# Editing a nanobody against a bacterial acylphosphatase

The surface in question, on the acylphosphatase of Propionibacterium sp. oral taxon 192, is mostly helical and mixes nonpolar side chains with charged ones. The binder is a nanobody, whose recognition loops are CDR1, CDR2 and CDR3.

Target sequence: MGEVRGVRVLVGGRVQGVGFRWSTLHRAEALGLTGWVRNLPDGHVEVLAHGEAAVIDAFVEWLREGPRWAQVRELRVYAVPHDPGLIGFTVR

Starting binder: QVQLVESGGGLVQPGGSLRLSCVDSRSDISNNGLNWYRQAPGKERELVAALTVSGRTRYADSVKGRFTISRDNAKNTVYLQMRDLKPEDTAVYYCNLIDLDTLRRLPWGQGTQVTVSS

Predicted starting complex, target first:
Amino acid sequence: MGEVRGVRVLVGGRVQGVGFRWSTLHRAEALGLTGWVRNLPDGHVEVLAHGEAAVIDAFVEWLREGPRWAQVRELRVYAVPHDPGLIGFTVR
Amino acid sequence: QVQLVESGGGLVQPGGSLRLSCVDSRSDISNNGLNWYRQAPGKERELVAALTVSGRTRYADSVKGRFTISRDNAKNTVYLQMRDLKPEDTAVYYCNLIDLDTLRRLPWGQGTQVTVSS
Repeated sequence: MGEVRGVRVLVGGRVQGVGFRWSTLHRAEALGLTGWVRNLPDGHVEVLAHGEAAVIDAFVEWLREGPRWAQVRELRVYAVPHDPGLIGFTVR
Repeated sequence: QVQLVESGGGLVQPGGSLRLSCVDSRSDISNNGLNWYRQAPGKERELVAALTVSGRTRYADSVKGRFTISRDNAKNTVYLQMRDLKPEDTAVYYCNLIDLDTLRRLPWGQGTQVTVSS
């Protein structure tokens, strides 16, 4: 259906301890993305996602808002090569 | 039921221009990822242009500088302005939206034919 892209996203703000990783998993699964999400020791949430470019765009737009109790103050997006070895979407 | 309706296609000479429109009276496009795809005979449907909720755009390399995606929230309409059209732009063009609240792609419309020939 379109070009496949990968992104690595660093999400900053009040984003840990607010259900962000679980919400991200549910969104990624609904969109059919592969990859993972994890908390970083510095307080960021890191997301790796692969999928169709339009779907990745929608997913990144969701990350800018985050779940209800989150306050996303920073979002940095880096292009990454597609990794066909990733199967499904997981929380790390 | 949500149905996307594309319009504005037609027959045009190389170098010409067309503006495609896509409307869905049932959806509020302001909270959707907005996309235009095209499908030429015998080829897979490919993303041509995308416009995010925050206003970021993405274009296929083959159309950069020639095509512009835009929206008019008052008319709940998505546009694709195509300039300097080439024979390889010949395809059926589809708009498609991804609803950020439901995380579902809206059903595909029937598309609008664009034919570029001398």

Every structure and binding outcome here is computed, and none comes from an experiment. Numbering runs sequentially along each chain, not by an antibody scheme. Each trial edits the incumbent, the best binder so far, and target residues are always identified as such.

## Trial 1: Ser54 to Asn

The starting binder cannot be placed reliably on the target, so Ser54, in CDR2, has no known partners. Once Asn is introduced, the nanobody becomes a weaker predicted binder. Its placement stays uncertain, leaving no contacts to explain why.

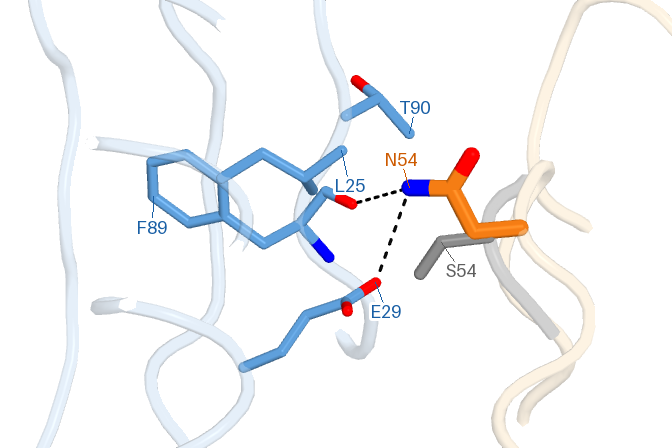
Ser54 (gray) to Asn (orange), with the old binder overlaid on the new pose near target Leu25, Glu29, Phe89 and Thr90 (blue). Only one of the repeated predictions is pictured each time, with dashes for its possible hydrogen bonds; some don't hold up in repeat predictions, and the text doesn't count them.

## Trial 2: Ile98 to Phe, Leu100 to Phe, Arg105 to Met

These CDR3 edits add aromatic rings and remove a charge at positions with undefined contacts. Together they likely disfavor complex formation. No dependable pose emerges, and their effects cannot be separated.

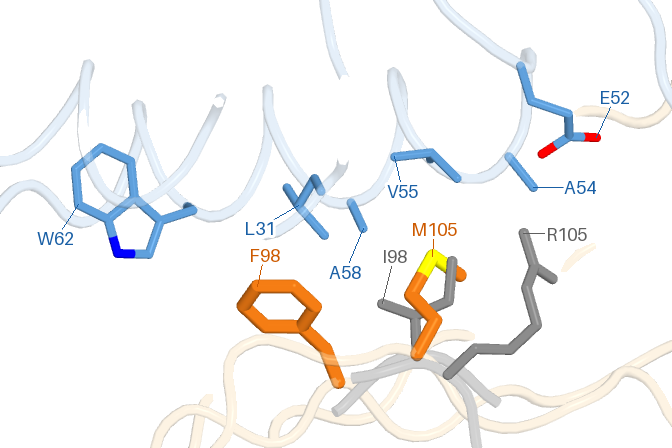
Ile98 to Phe and Arg105 to Met, near target Leu31, Glu52, Val55 and Trp62.

## Trial 3: Arg58 to His

Arg58, in CDR2, has no established partner. For the shorter, mostly neutral His variant, binding probably deteriorates. The docking remains too doubtful to supply a reason.

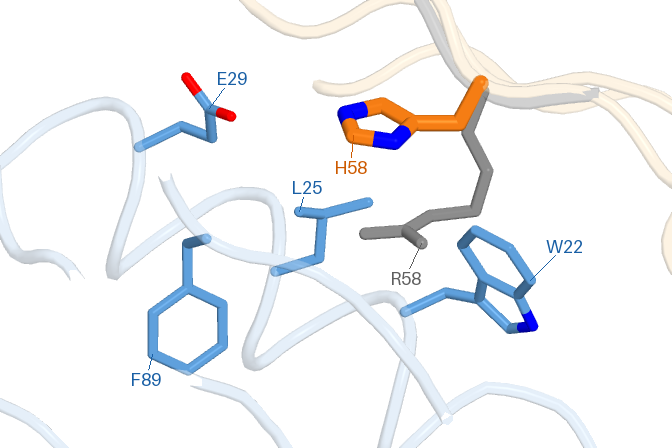
Arg58 to His, with the old binder overlaid on the new pose near target Trp22, Leu25, Glu29 and Phe89.

## Trial 4: Thr52 to Ile

Thr52, also in CDR2 and without known contacts, trades its hydroxyl for hydrocarbon. Carrying Ile, the modelled complex appears less stable than the incumbent's. Its geometry is unresolved, as is the cause.

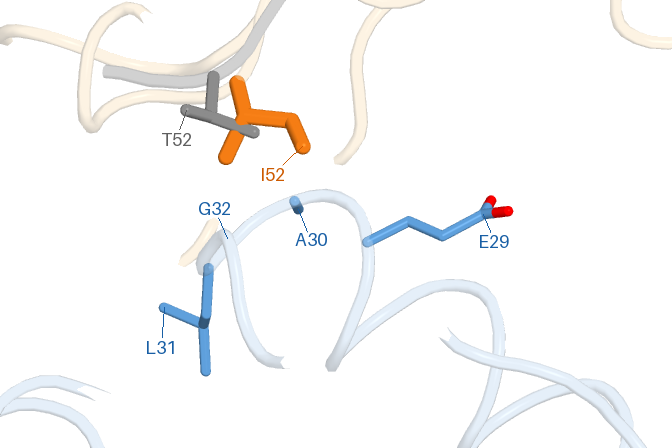
Thr52 to Ile, with the old binder overlaid on the new pose near target Glu29, Ala30, Leu31 and Gly32.

## Trial 5: Thr52 to Lys

The same threonine gives way to a long, positive side chain. The predicted effect on affinity is detrimental. Again there are no trustworthy contacts, and the starting binder remains the incumbent.

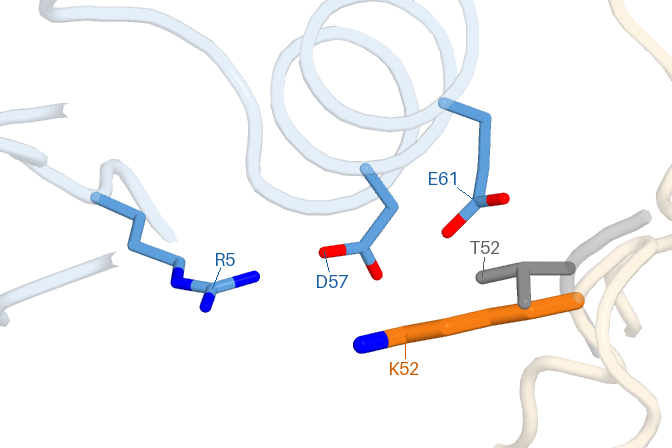
Thr52 to Lys, near target Arg5, Asp57 and Glu61.

## Trial 6: Leu103 to Ala

Leu103, in CDR3 with no assignable partners, is trimmed to a methyl group. Once Ala is introduced, the nanobody becomes a tighter predicted binder and the new incumbent. A credible pose appears, with Ala103 against target Arg27 and Leu31. The smaller side chain may let the loop settle onto the helix.

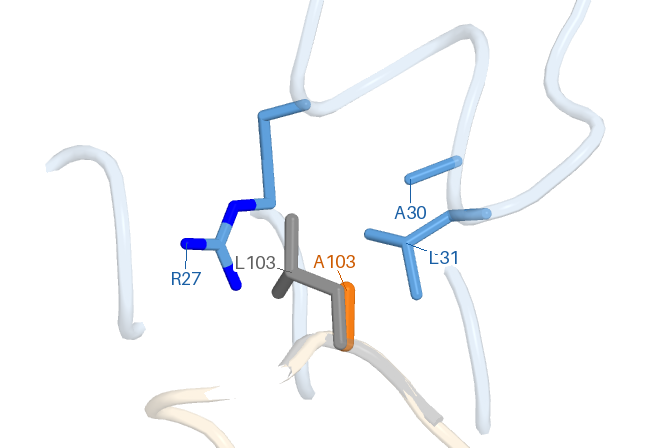
Leu103 to Ala, near target Arg27, Ala30 and Leu31.

## Trial 7: Thr52 to Phe

Thr52 now rests against target Asp57 and Glu61. Phe likely disfavors complex formation strongly, and the pose becomes uncertain. Together with Ile and Lys, this suggests that the position tolerates little extra bulk.

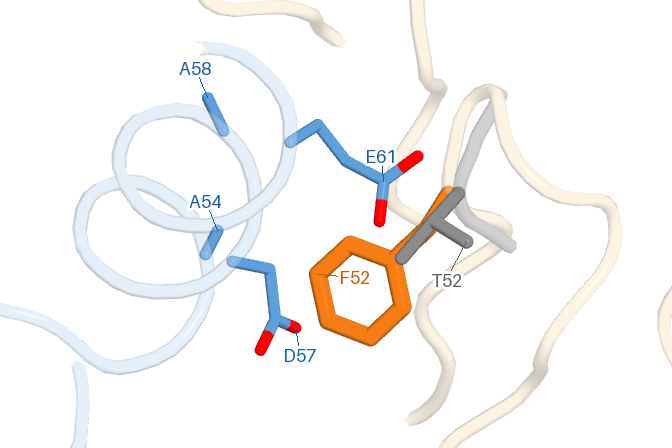
Thr52 to Phe, overlaid on the earlier pose near target Ala54, Asp57, Ala58 and Glu61.

## Trial 8: Asp101 to Ser

Asp101, in CDR3, hydrogen-bonds through its backbone to target Arg27. For the Ser variant, binding probably persists about unchanged, so the incumbent stays. Ser101 only grazes that arginine, suggesting that neither the bond nor the negative charge contributes much here.

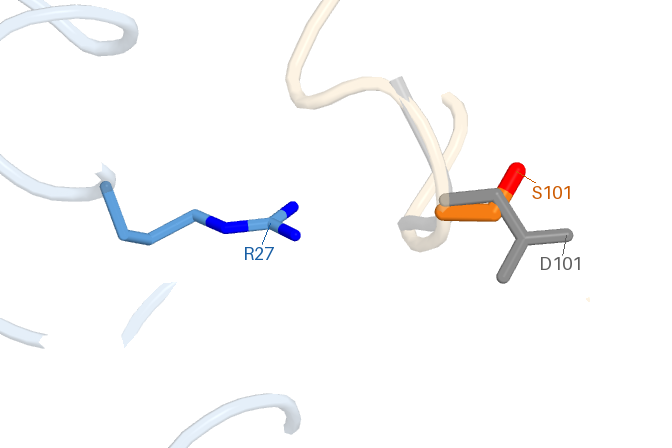
Asp101 to Ser, near target Arg27.

## Trial 9: Val53 to Ile

Val53, in CDR2, brushes target Glu61. Carrying Ile, the modelled complex appears less stable than the incumbent's. The binder loses its clear placement, which so faint a contact does not explain.

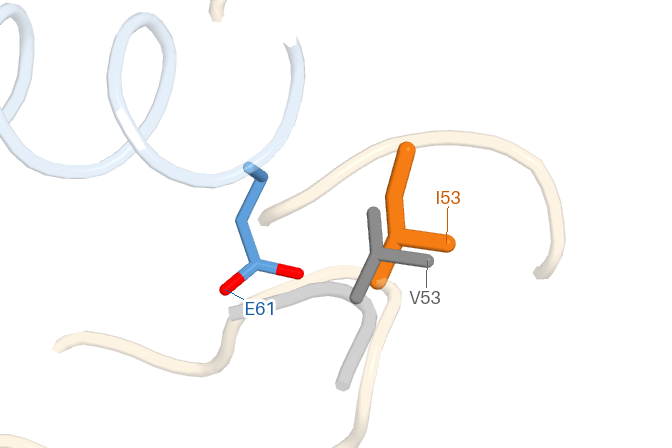
Val53 to Ile, near target Glu61.

## Trial 10: Ala50 to Val, Arg58 to Asn, Leu100 to Asn

In CDR2, Ala50 grazes target Asp57, while Arg58 forms a salt bridge with it and lies against the like-charged target Arg5. Leu100 contacts target Ala58 and Glu61, and its backbone hydrogen-bonds to target Arg27. The predicted effect on affinity is severely detrimental. No reliable pose survives. Losing the salt bridge and nonpolar packing could matter, but no single edit can be blamed.

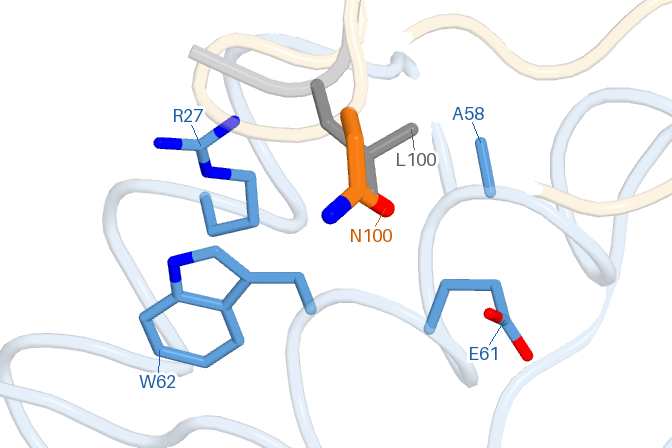
Leu100 to Asn, overlaid on the earlier pose near target Arg27, Ala58, Glu61 and Trp62.

## Trial 11: Thr52 to Tyr, Arg58 to Trp, Arg105 to Tyr

Thr52 touches target Asp57 and Glu61, while Arg58 and Arg105 form salt bridges with target Asp57 and Glu52, respectively. Once the aromatics are introduced, the nanobody becomes a much weaker predicted binder. Its docking is unresolved, plausibly through some combination of added bulk and lost charge pairing.

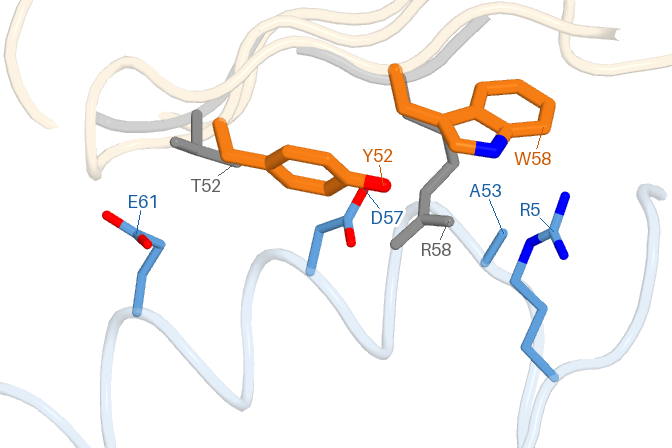
Thr52 to Tyr and Arg58 to Trp, overlaid on the earlier pose near target Arg5, Ala53, Asp57 and Glu61.

## Trial 12: Ala50 to Lys

Ala50 makes only glancing contact with target Asp57. Lys likely disfavors complex formation heavily, and the binder can no longer be placed with confidence. A nearby opposite charge may be little help where a long side chain lacks room.

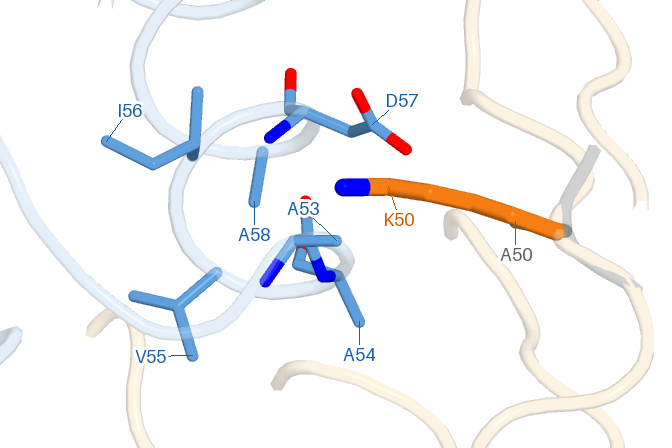
Ala50 to Lys, overlaid on the earlier pose near target Ala53 through Ala58.

## Trial 13: Ser54 to Arg

Ser54 hydrogen-bonds to target Glu61 through both backbone and side chain. For the Arg variant, binding probably deteriorates sharply, and the pose becomes doubtful. Since Asn also loses ground, serine's compact hydroxyl may fit where larger donors cannot.

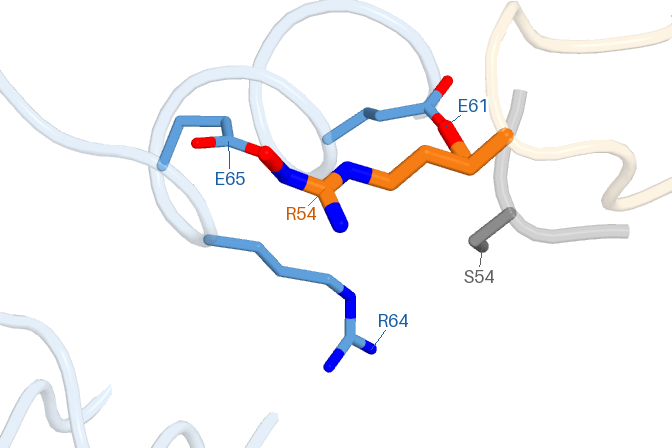
Ser54 to Arg, near target Glu61, Arg64 and Glu65.

## Trial 14: Leu100 to Trp

Leu100 lies against target Ala58 and Glu61, with a backbone hydrogen bond to target Arg27. Carrying Trp, the modelled complex appears more stable than the incumbent's, and the edit is kept. Trp100 retains that bond and spreads across target Glu61, Trp62 and Glu65, so its broad ring probably covers the helix better. Elsewhere, Ala103 gains packing against target Ala30, while Thr52 loses it with target Asp57 and Ile98 with target Ala54.

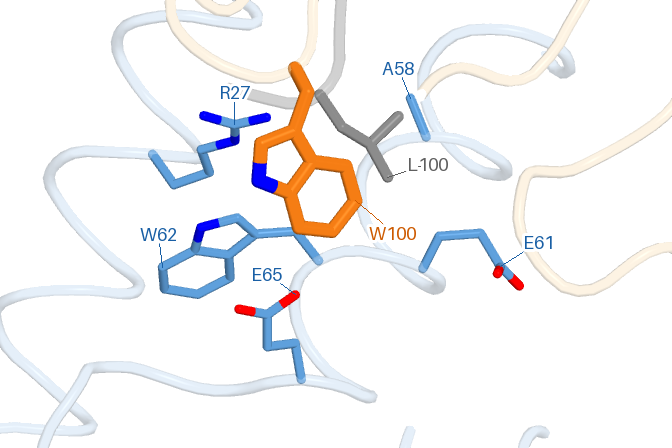
Leu100 to Trp, near target Arg27, Ala58, Glu61, Trp62 and Glu65.

## Trial 15: Asp99 to Ser

Asp99, in CDR3, scarcely reaches target Arg27. The predicted effect of Ser on affinity is detrimental. Ser99 makes the same faint contact, and framework Tyr37 gains packing against target Glu52, so the contacts do not explain the loss.

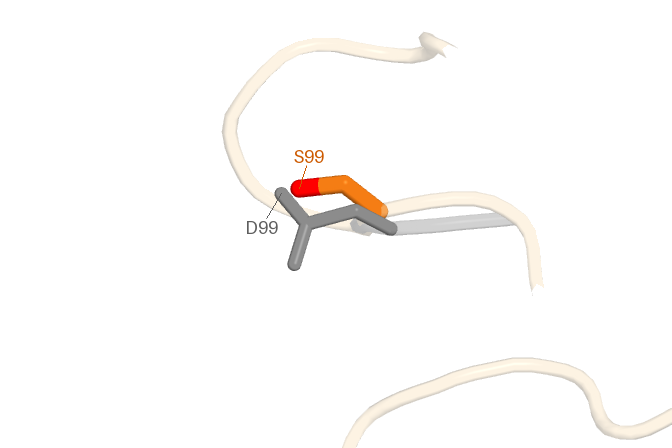
Asp99 to Ser, with no target residue close enough to draw.

## Trial 16: Gly33 to Gln

Gly33, in CDR1, has no consistent target contact. Once Gln is introduced, the nanobody becomes a tighter predicted binder and takes over as incumbent. Gln33 hydrogen-bonds to the backbone of target Ala54 and Ala58 and rests on the latter, apparently filling unused space. Tyr37 also gains packing against target Glu52, and Thr52 a hydrogen bond to target Glu61.

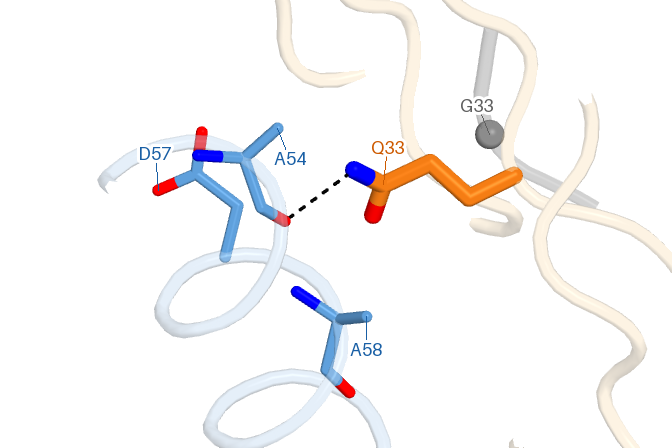
Gly33 to Gln, near target Ala54, Asp57 and Ala58.

## Trial 17: Asp99 to Ser, Asp101 to Asn, Leu106 to Gly

In CDR3, both aspartates now just skim target Arg27, and Leu106 has no lasting partner. The combination likely favors complex formation, and all three edits are carried forward. Their contacts are essentially unchanged and offer no explanation. Ser99 alone loses ground in an earlier incumbent, a reminder that a successful group need not consist of individually helpful edits.

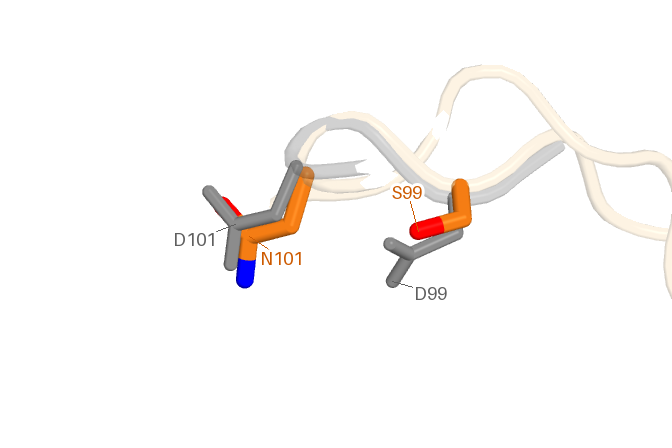
Asp99 to Ser and Asp101 to Asn, with no target residue close enough to draw.

## Trial 18: Arg56 to Tyr

Arg56, in CDR2, forms a salt bridge with target Glu61 near the like-charged target Arg64. For the Tyr variant, binding probably deteriorates. Tyr56 leans on target Asp57 instead, suggesting that the salt bridge outweighs both this packing and any relief from repulsion.

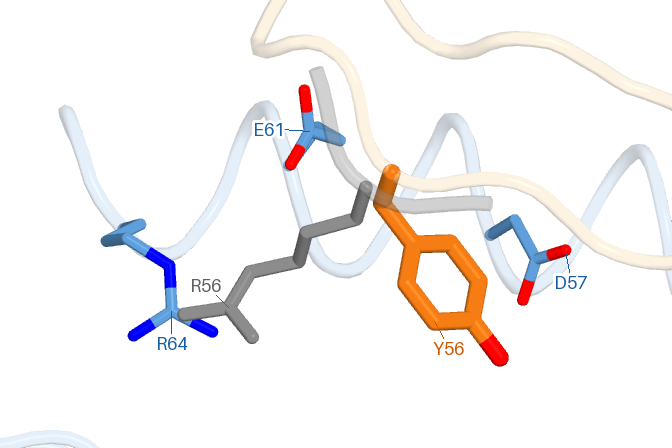
Arg56 to Tyr, near target Asp57, Glu61 and Arg64.

## The resulting design

The best design comes from trial 17 and carries Gly33 to Gln, Asp99 to Ser, Leu100 to Trp, Asp101 to Asn, Leu103 to Ala and Leu106 to Gly. It is predicted to bind far better than the starting nanobody, with a confidently modelled interface.

Final sequence: QVQLVESGGGLVQPGGSLRLSCVDSRSDISNNQLNWYRQAPGKERELVAALTVSGRTRYADSVKGRFTISRDNAKNTVYLQMRDLKPEDTAVYYCNLISWNTARRGPWGQGTQVTVSS

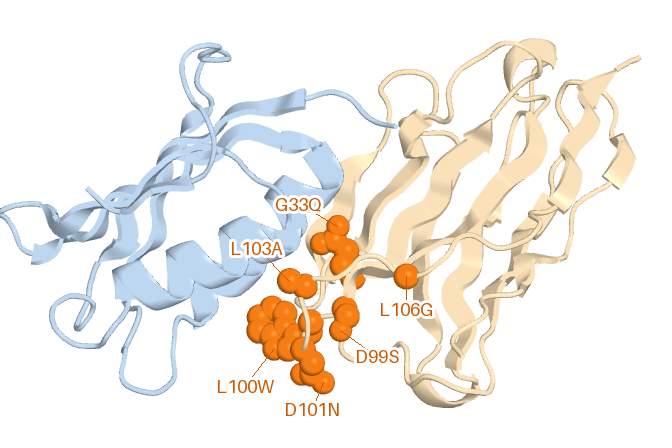
The final complex, with the target pale blue, the binder pale orange and the changed side chains as orange spheres.

## What this target wants from a binder

The predictions favor a broad aromatic at binder position 100, covering target Glu61, Trp62 and Glu65, and a small side chain at 103 against target Arg27, Ala30 and Leu31. At position 33 they favor glutamine, which can reach the helix backbone. Ile98 adds nonpolar contact with target Val55 and Ala58, while framework Tyr37, Arg45 and Leu47 meet target Glu52, Met1 and Ala54, respectively.

Around the target's acidic residues, the models favor small hydroxyl side chains at binder positions 52 and 54, both hydrogen-bonding to target Glu61. Arg56, Arg58 and Arg105 pair with target Glu61, Asp57 and Glu52, respectively, although Arg105 is never edited alone. The predictions argue against giving up these salt bridges, and against enlarging binder positions 50, 52, 53 or 54. Even beside an acidic surface, added positive charge at 50, 52 or 54 is expected to weaken binding.